# Tuning a helical minibinder against KhpA

KhpA is an RNA-binding protein, and the target here came from Actinomycetes, in a sequence that may represent a single domain. The binding site was a helical surface bearing hydrophobic side chains, a histidine, a glycine and a pair of arginines.

Target sequence: MLADALEHLVRGIVDNPDDVTVNSRSLRRGELLEVRVNPEDLGRVIGRSGRTARALRTVVSALANGPVRVDVVDTDRR

Starting 91-residue binder: SMTKLEKLAKVAKEAAKIVEKYGKMLAEMFKKFAEAAEAGKVSYDDLLDAVVVIHSAVKNILGEDVAKAIDKVYEEEDPEIAEQYKKLLAQ

Computed backbone of the complex, before any changes:
Amino acid sequence: MLADALEHLVRGIVDNPDDVTVNSRSLRRGELLEVRVNPEDLGRVIGRSGRTARALRTVVSALANGPVRVDVVDTDRR
Amino acid sequence: SMTKLEKLAKVAKEAAKIVEKYGKMLAEMFKKFAEAAEAGKVSYDDLLDAVVVIHSAVKNILGEDVAKAIDKVYEEEDPEIAEQYKKLLAQ
Repeated sequence: MLADALEHLVRGIVDNPDDVTVNSRSLRRGELLEVRVNPEDLGRVIGRSGRTARALRTVVSALANGPVRVDVVDTDRR
Repeated sequence: SMTKLEKLAKVAKEAAKIVEKYGKMLAEMFKKFAEAAEAGKVSYDDLLDAVVVIHSAVKNILGEDVAKAIDKVYEEEDPEIAEQYKKLLAQ
């Protein structure tokens, strides 16, 4: 399952792995993965100039059989 | 003669073999990403960024010794690729 793979990867790069969740939503074209992390880890998941978030999207796209979108959700609002 | 993209994809496949006994999910990520690169679906820069992120996860999940084994594969394949890889890890 694509969400489980992304969750596993994100848990490996943050300081607070127990706060990581990934939810999957069906879109008309493909899948949306919503990544939630501890607010302290948000910068680590995004990375300098968004490089880490881009890398995560690249990995997920390579695993997917169709269009996929990855959204890193601001956990301060949830 | 192999392109940089092909060399990096080869390293990703070797990394998959190294991690396979410890974690199916991480090994599958390396393998699928290498396959995407061979199919021309990702650029070299995108592949390099992805490999760095997966490597960081390997280090934290599976340990330093497994991560070092992967580092050796990169260094042996292409010192220039290994240098770019180290720069990204240091960030």

All structures and binding outcomes were computed, not measured. Each mutant was made from the best design so far, called the baseline, and compared with it.

## 1. A57Q and Q91F

The A57Q/Q91F mutant was predicted to bind the target worse. Binder A57, in helix 3, had rested against target G12, while Q91, at the binder's end, only grazed target R48 and R51. The mutant could not be placed reliably. Glycine lets a neighbouring helix approach closely, so glutamine may have been too large, though Q91F could have contributed.

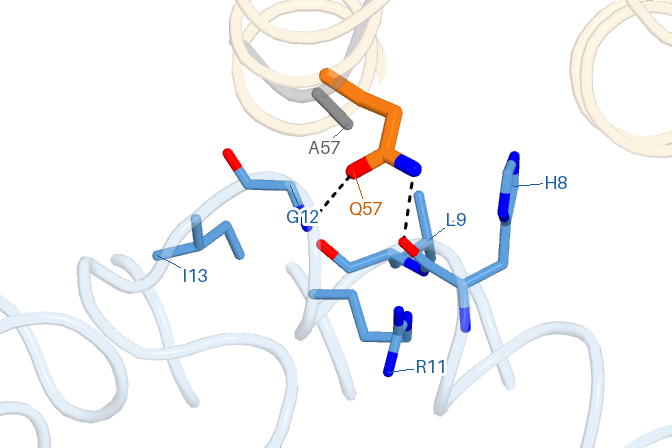
A57Q near target H8, L9, G12 and I13, with the old side chain gray, the new one orange and target residues blue. Throughout, dashed lines are the polar contacts of just the one model drawn; the text goes by what most predictions agree on, which may be fewer bonds.

## 2. D46L and A57E

The result for D46L with A57E was poorer predicted binding, again without a trustworthy model of the complex. Leucine could not keep the salt bridge from D46, in binder helix 3, to target R54, and glutamate brought bulk and charge to the position facing target G12. Either might explain the loss. The starting design remained the baseline.

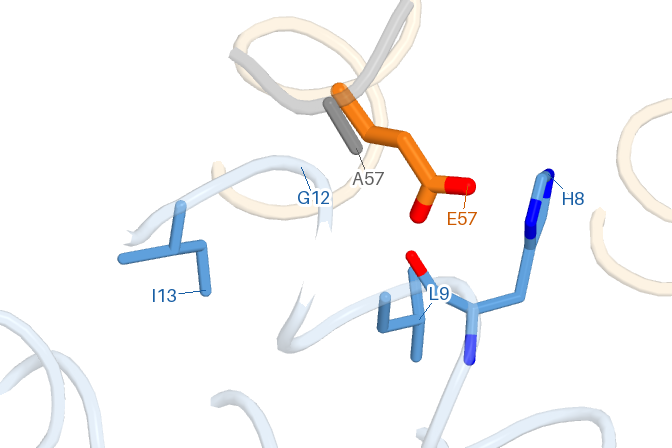
A57E near target H8, L9, G12 and I13.

## 3. F33W, D49E and A50L

For F33W, D49E and A50L together, the computed verdict was an impaired binder. F33, in binder helix 2, had covered target T58, V59 and A62. In helix 3, D49 had paired with target R51, and A50 had brushed target A55, T58 and V59. All three side chains grew, suggesting crowding, but the modelled arrangement was too uncertain to confirm it.

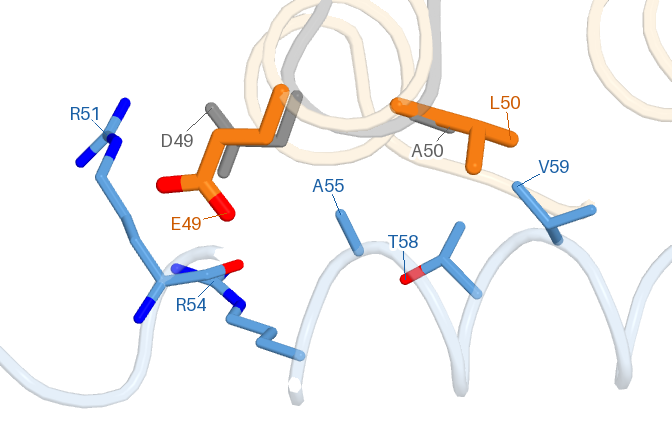
A50L and D49E laid onto the earlier design's pose, with target R51, R54, A55, T58 and V59.

## 4. G23D

Introduced into the baseline, G23D produced a large gain in predicted binding. The glycine, in a binder loop, had made no lasting contact, whereas aspartate lay against target H8 and hydrogen-bonded to it. A carboxylate is a good acceptor for a histidine ring NH, which probably explains the benefit of this lone mutation. G23D was carried forward.

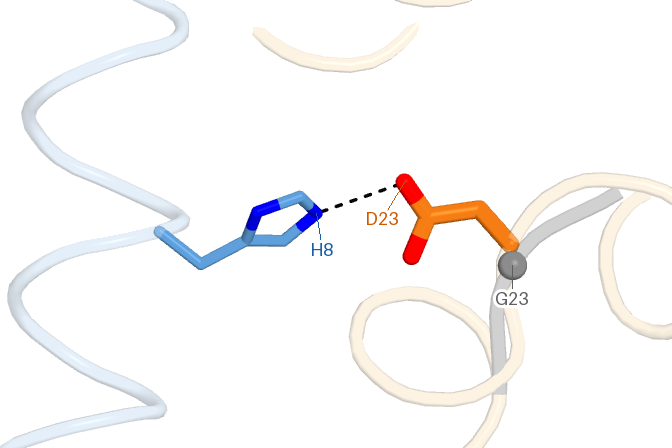
G23D and target H8.

## 5. I54V and S56K

I54V with S56K probably improved binding, and by a wide predicted margin. In binder helix 3, residue 54 exchanged its contact with target V59 for one with L9, while residue 56 only skimmed target G12 and I13 before and after. Elsewhere, binder loop residue V42 gained a contact with target T58. The binder may have settled differently, but these modest changes did not readily explain so large a gain. Both mutations entered the baseline.

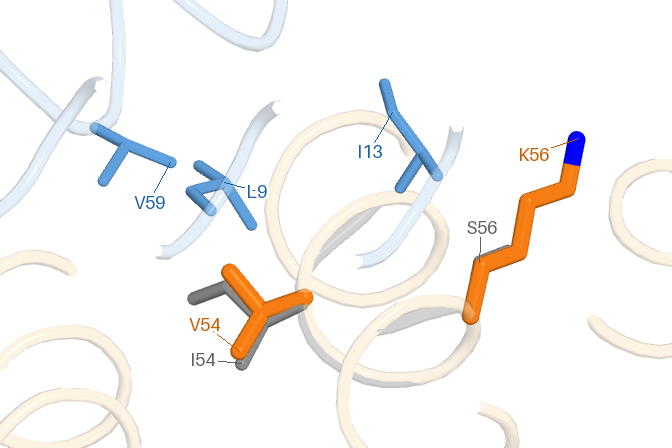
I54V and S56K with target L9, I13 and V59.

## 6. I61Y

The I61Y mutant was predicted to bind about as well as the baseline. I61, in binder helix 3, had leaned on target H8 and G12. Tyrosine kept those contacts, reached target R11, and hydrogen-bonded to the H8 side chain and the backbone of H8 and G12. Binder N60 also settled against target G12. The new bonds may only have repaid the cost of displacing water, and I61 was retained.

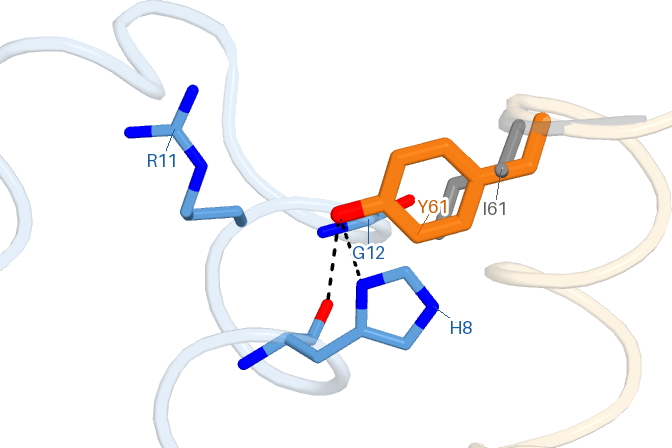
I61Y with target H8, R11 and G12.

## 7. F33L, V53Q and Y85H

The result for F33L, V53Q and Y85H was improved predicted binding. In the baseline, binder F33 touched only target V59, but leucine reached T58, V59 and A62, perhaps fitting that patch better than a rigid ring. Residue 53, in binder helix 3, moved from target I13 and A55 to the more polar T52, and binder V54 lost its contact with target L9. Residue 85, in binder helix 5, had no stable target contact in either form. No single mutation could be credited, and all three were carried forward.

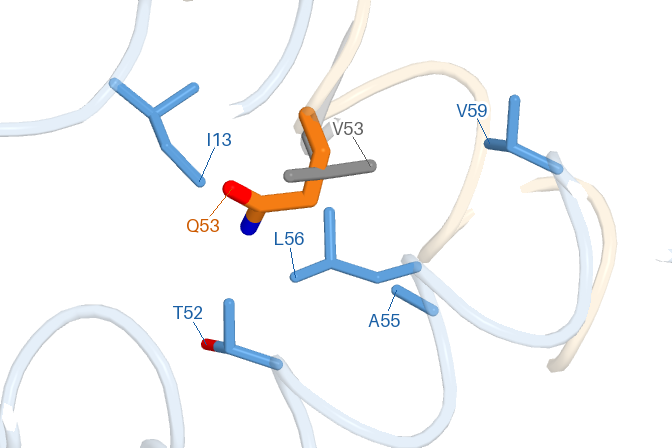
V53Q with target I13, T52, A55, L56 and V59.

## 8. D46L, A50L and I61V

For D46L, A50L and I61V, the computed verdict was a severely impaired binder. Binder L46 traded the salt bridge to target R54 for contact with T58, and V61 scarcely reached target G12. Binder L50 spread from target T58 onto A55 and V59, while binder M29 lost target V59 and binder L33 lost target T58 and A62. Leucine at 50 may have wedged helix 2 away, consistent with mutant 3, although it was never tested alone.

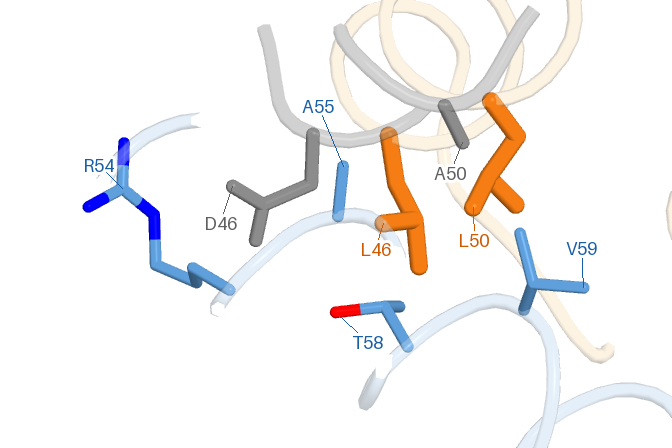
A50L and D46L with target R54, A55, T58 and V59.

## 9. M29L, D49H and A57E

Introduced into the baseline, M29L, D49H and A57E produced a large loss in predicted binding. L29, in binder helix 2, lost target A5, and binder H49 held target R51 by a hydrogen bond instead of a salt bridge. Binder E57 left target G12 for H8 and L9, while binder D23 and L26 both lost their hold on H8. Glutamate plausibly disrupted that cluster, in keeping with the earlier mutants that enlarged residue 57.

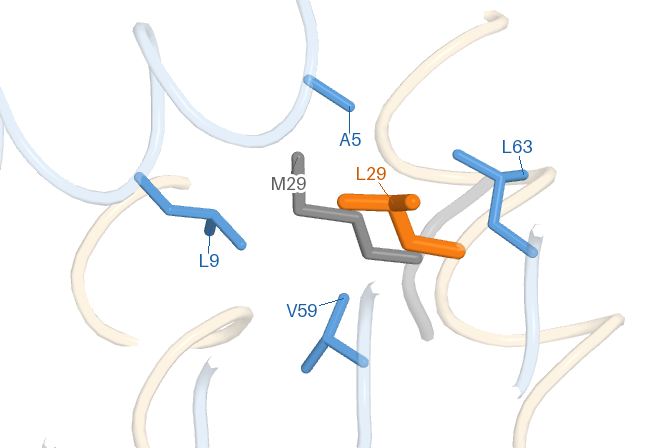
M29L with target A5, L9, V59 and L63.

## 10. L26M, D46M and Q53I

L26M, D46M and Q53I probably made no difference to binding, according to the prediction. M26, in binder helix 2, loosened the contact with target H8, M46 gave up the salt bridge to target R54, and binder V42 left target T58. Binder I53, however, nestled against target L9, I13 and A55. Either this hydrophobic contact offset the losses or they mattered little. The baseline was unchanged.

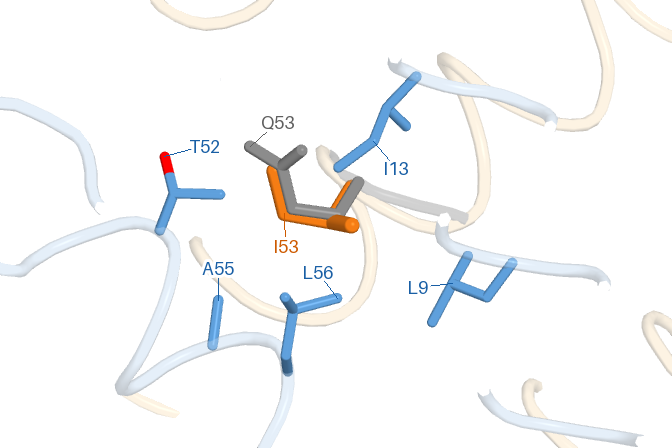
Q53I with target L9, I13, T52, A55 and L56.

## 11. L26M and I61W

The L26M/I61W mutant was expected to bind about as well as the baseline. Binder M26 again only grazed target H8, while W61 lay across target H8, R11 and G12 and hydrogen-bonded to the H8 backbone. Binder E28 and N60 gained contacts with target L63 and G12, respectively. As with tyrosine, a large ring fitted without evident benefit, and neither mutation was kept.

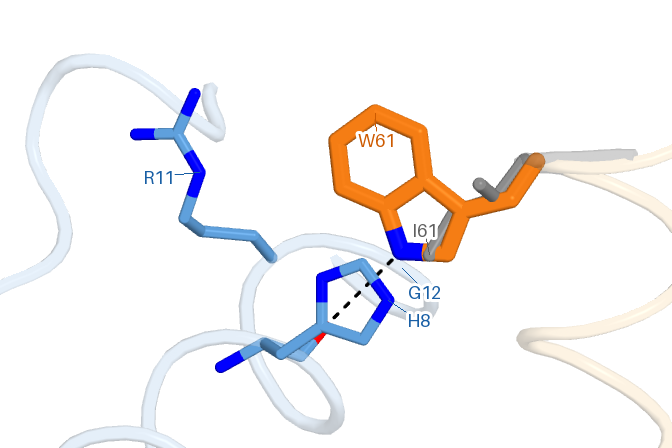
I61W with target H8, R11 and G12.

## 12. M29L, N60R and I61T

The result for M29L, N60R and I61T was essentially unchanged predicted binding. In binder helix 3, R60 replaced a hydrogen bond to the target G12 backbone with one to the V14 backbone and touched I13. It also formed a salt bridge with target D15, but approached the like charge of target R44. Binder A36 gained target A62, while L29 lost target A5, M25 lost target D4, and T61 largely withdrew from the interface. Gains and losses may have cancelled, and the baseline stood.

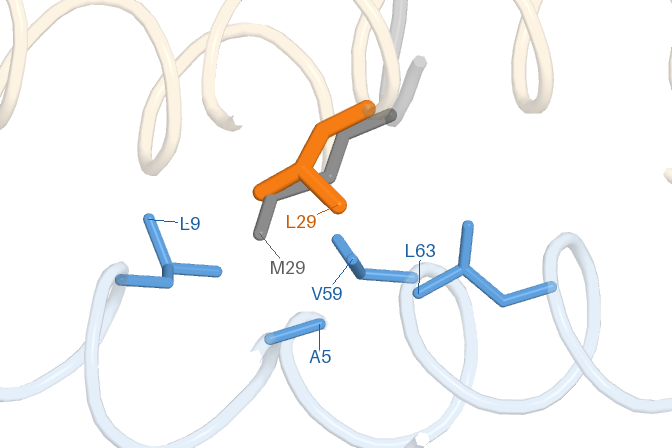
M29L with target A5, L9, V59 and L63.

## 13. D46K, Q53R and I61V

For D46K, Q53R and I61V, the computed verdict was an impaired binder. Binder K46 lost the salt bridge to target R54, and V61 lost target H8, although R53 touched both target T52 and A55. Binder K56 now sat near the positive charge of target R44. Adding positive charge opposite an arginine-rich surface was a likely liability, but its effect could not be separated from the lost contacts.

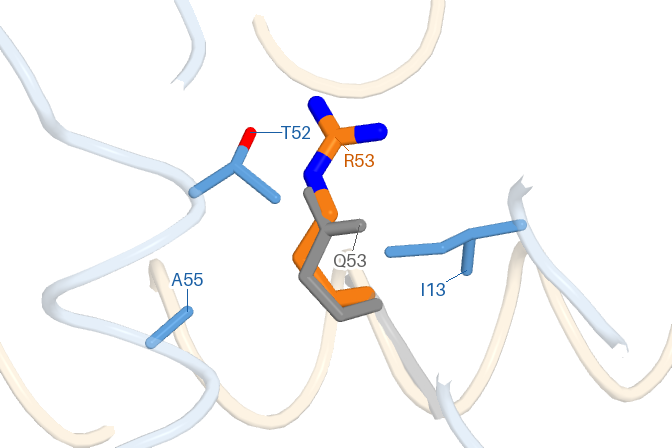
Q53R with target I13, T52 and A55.

## 14. Q53V and N60K

Introduced into the baseline, Q53V and N60K produced no net change in predicted binding. Binder V53 left target T52 for L9, I13 and A55. Binder K60 lay along target G12 and shifted its hydrogen bond to the target V14 backbone. Restoring valine without apparent cost suggested that glutamine was not essential to the gain in mutant 7, unless K60 compensated. Neither mutation was kept.

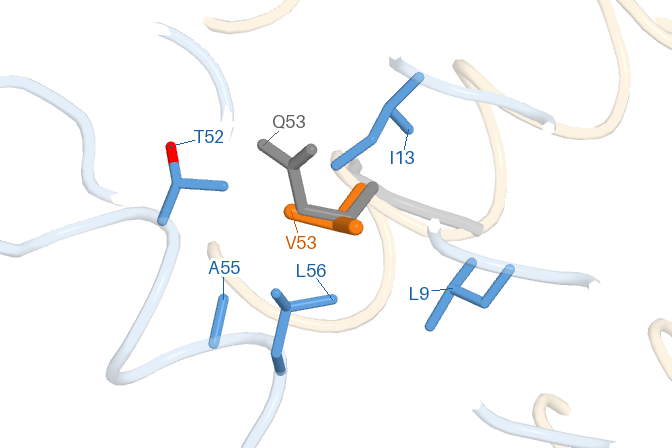
Q53V with target L9, I13, T52, A55 and L56.

## 15. V54I

V54I probably made no difference to binding, as modelled. Binder V54 had only brushed target L9 and V59. Isoleucine restored firm contact with V59, while binder V42 lost target T58. This reversal hinted that S56K had mattered in mutant 5, but neighbouring residues had changed since then, so the inference was weak. V54 stayed.

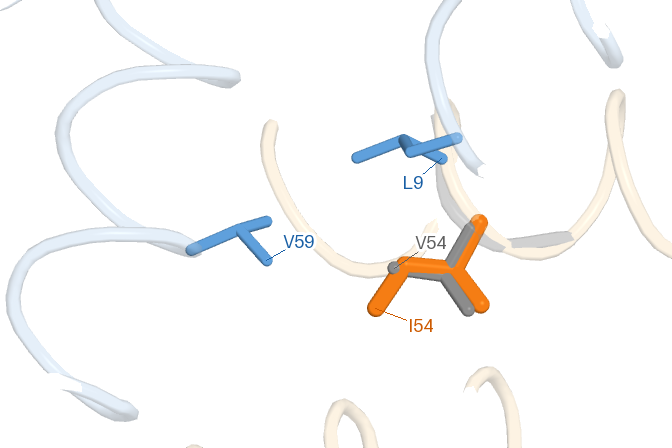
V54I with target L9 and V59.

## 16. M25K and E64K

The M25K/E64K mutant was predicted to bind about as well as the baseline. M25, in binder helix 2, had spanned target D4, A5 and H8, whereas lysine kept only H8. Residue 64, in binder helix 4, made no persistent target contact either way. The contacts with target D4 and A5 thus appeared dispensable, and the baseline was retained.

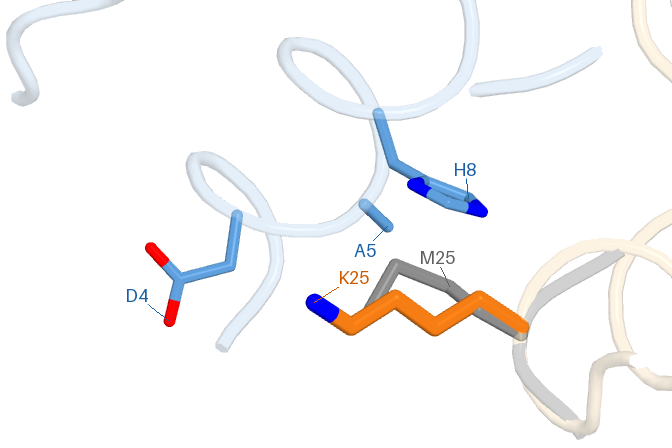
M25K with target D4, A5 and H8.

## 17. D49H and V66A

For D49H with V66A, the computed verdict was an equivalent binder. Binder H49 lost the salt bridge and merely skimmed target R51 and A55, while binder E28 gained target L63. Residue 66, in binder helix 4, remained outside the interface. Neither mutation was kept. Since D49H here and M29L in mutant 12 were tolerated, A57E was the likeliest cause of the loss in mutant 9.

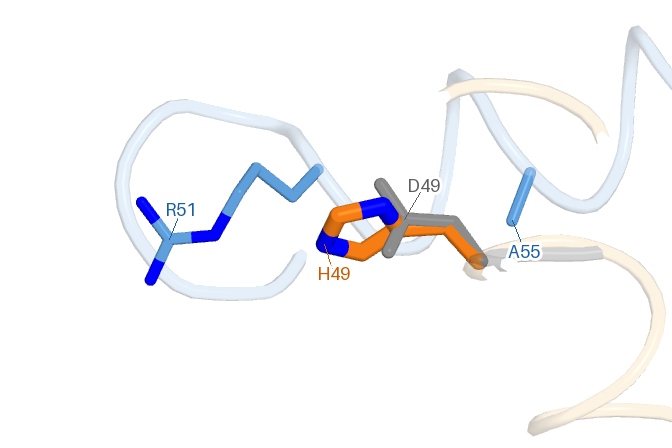
D49H with target R51 and A55.

## What KhpA wants from a binder

The best design was mutant 7, carrying G23D, F33L, V53Q, I54V, S56K and Y85H. It was predicted to bind far better than the start, with a confidently modelled interface.

Final sequence: SMTKLEKLAKVAKEAAKIVEKYDKMLAEMFKKLAEAAEAGKVSYDDLLDAVVQVHKAVKNILGEDVAKAIDKVYEEEDPEIAEQHKKLLAQ

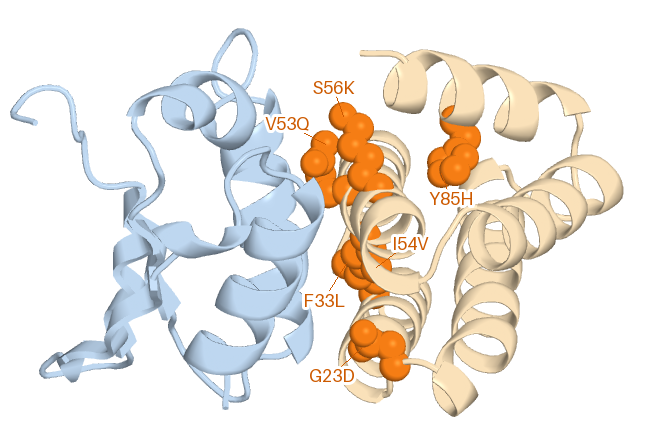
The final complex, with the target pale blue, the binder pale orange and side chains that differ from the start as orange spheres.

The predictions favored aspartate at binder position 23, hydrogen-bonded to target H8, the only gain traced to a single mutation. Binder M25, L26 and I61 surrounded the same histidine, while the aliphatic M29 and L33 together covered the target patch formed by L9, T58, V59, A62 and L63. Along binder helix 3, the predictions favored alanine at 50 and 57, where the helices appeared to leave little room, and V54 with K56 as a pair.

Binder D46 and D49 complemented target R54 and R51, although each salt bridge was lost in one mutant without a net penalty. Binder position 53 accepted glutamine, valine or isoleucine, position 60 accepted several hydrogen-bond donors to the target backbone, and position 61 accepted aromatic rings without improvement.

The predictions argued against larger side chains at binder positions 50 and 57 and, more tentatively, against positive charge at 46 and 53 or valine at 61. All of these cautions came from combined mutations. Extra contacts alone did not ensure better predicted binding, and in the largest losses, contacts gained by an enlarged side chain came with contacts lost by its neighbours.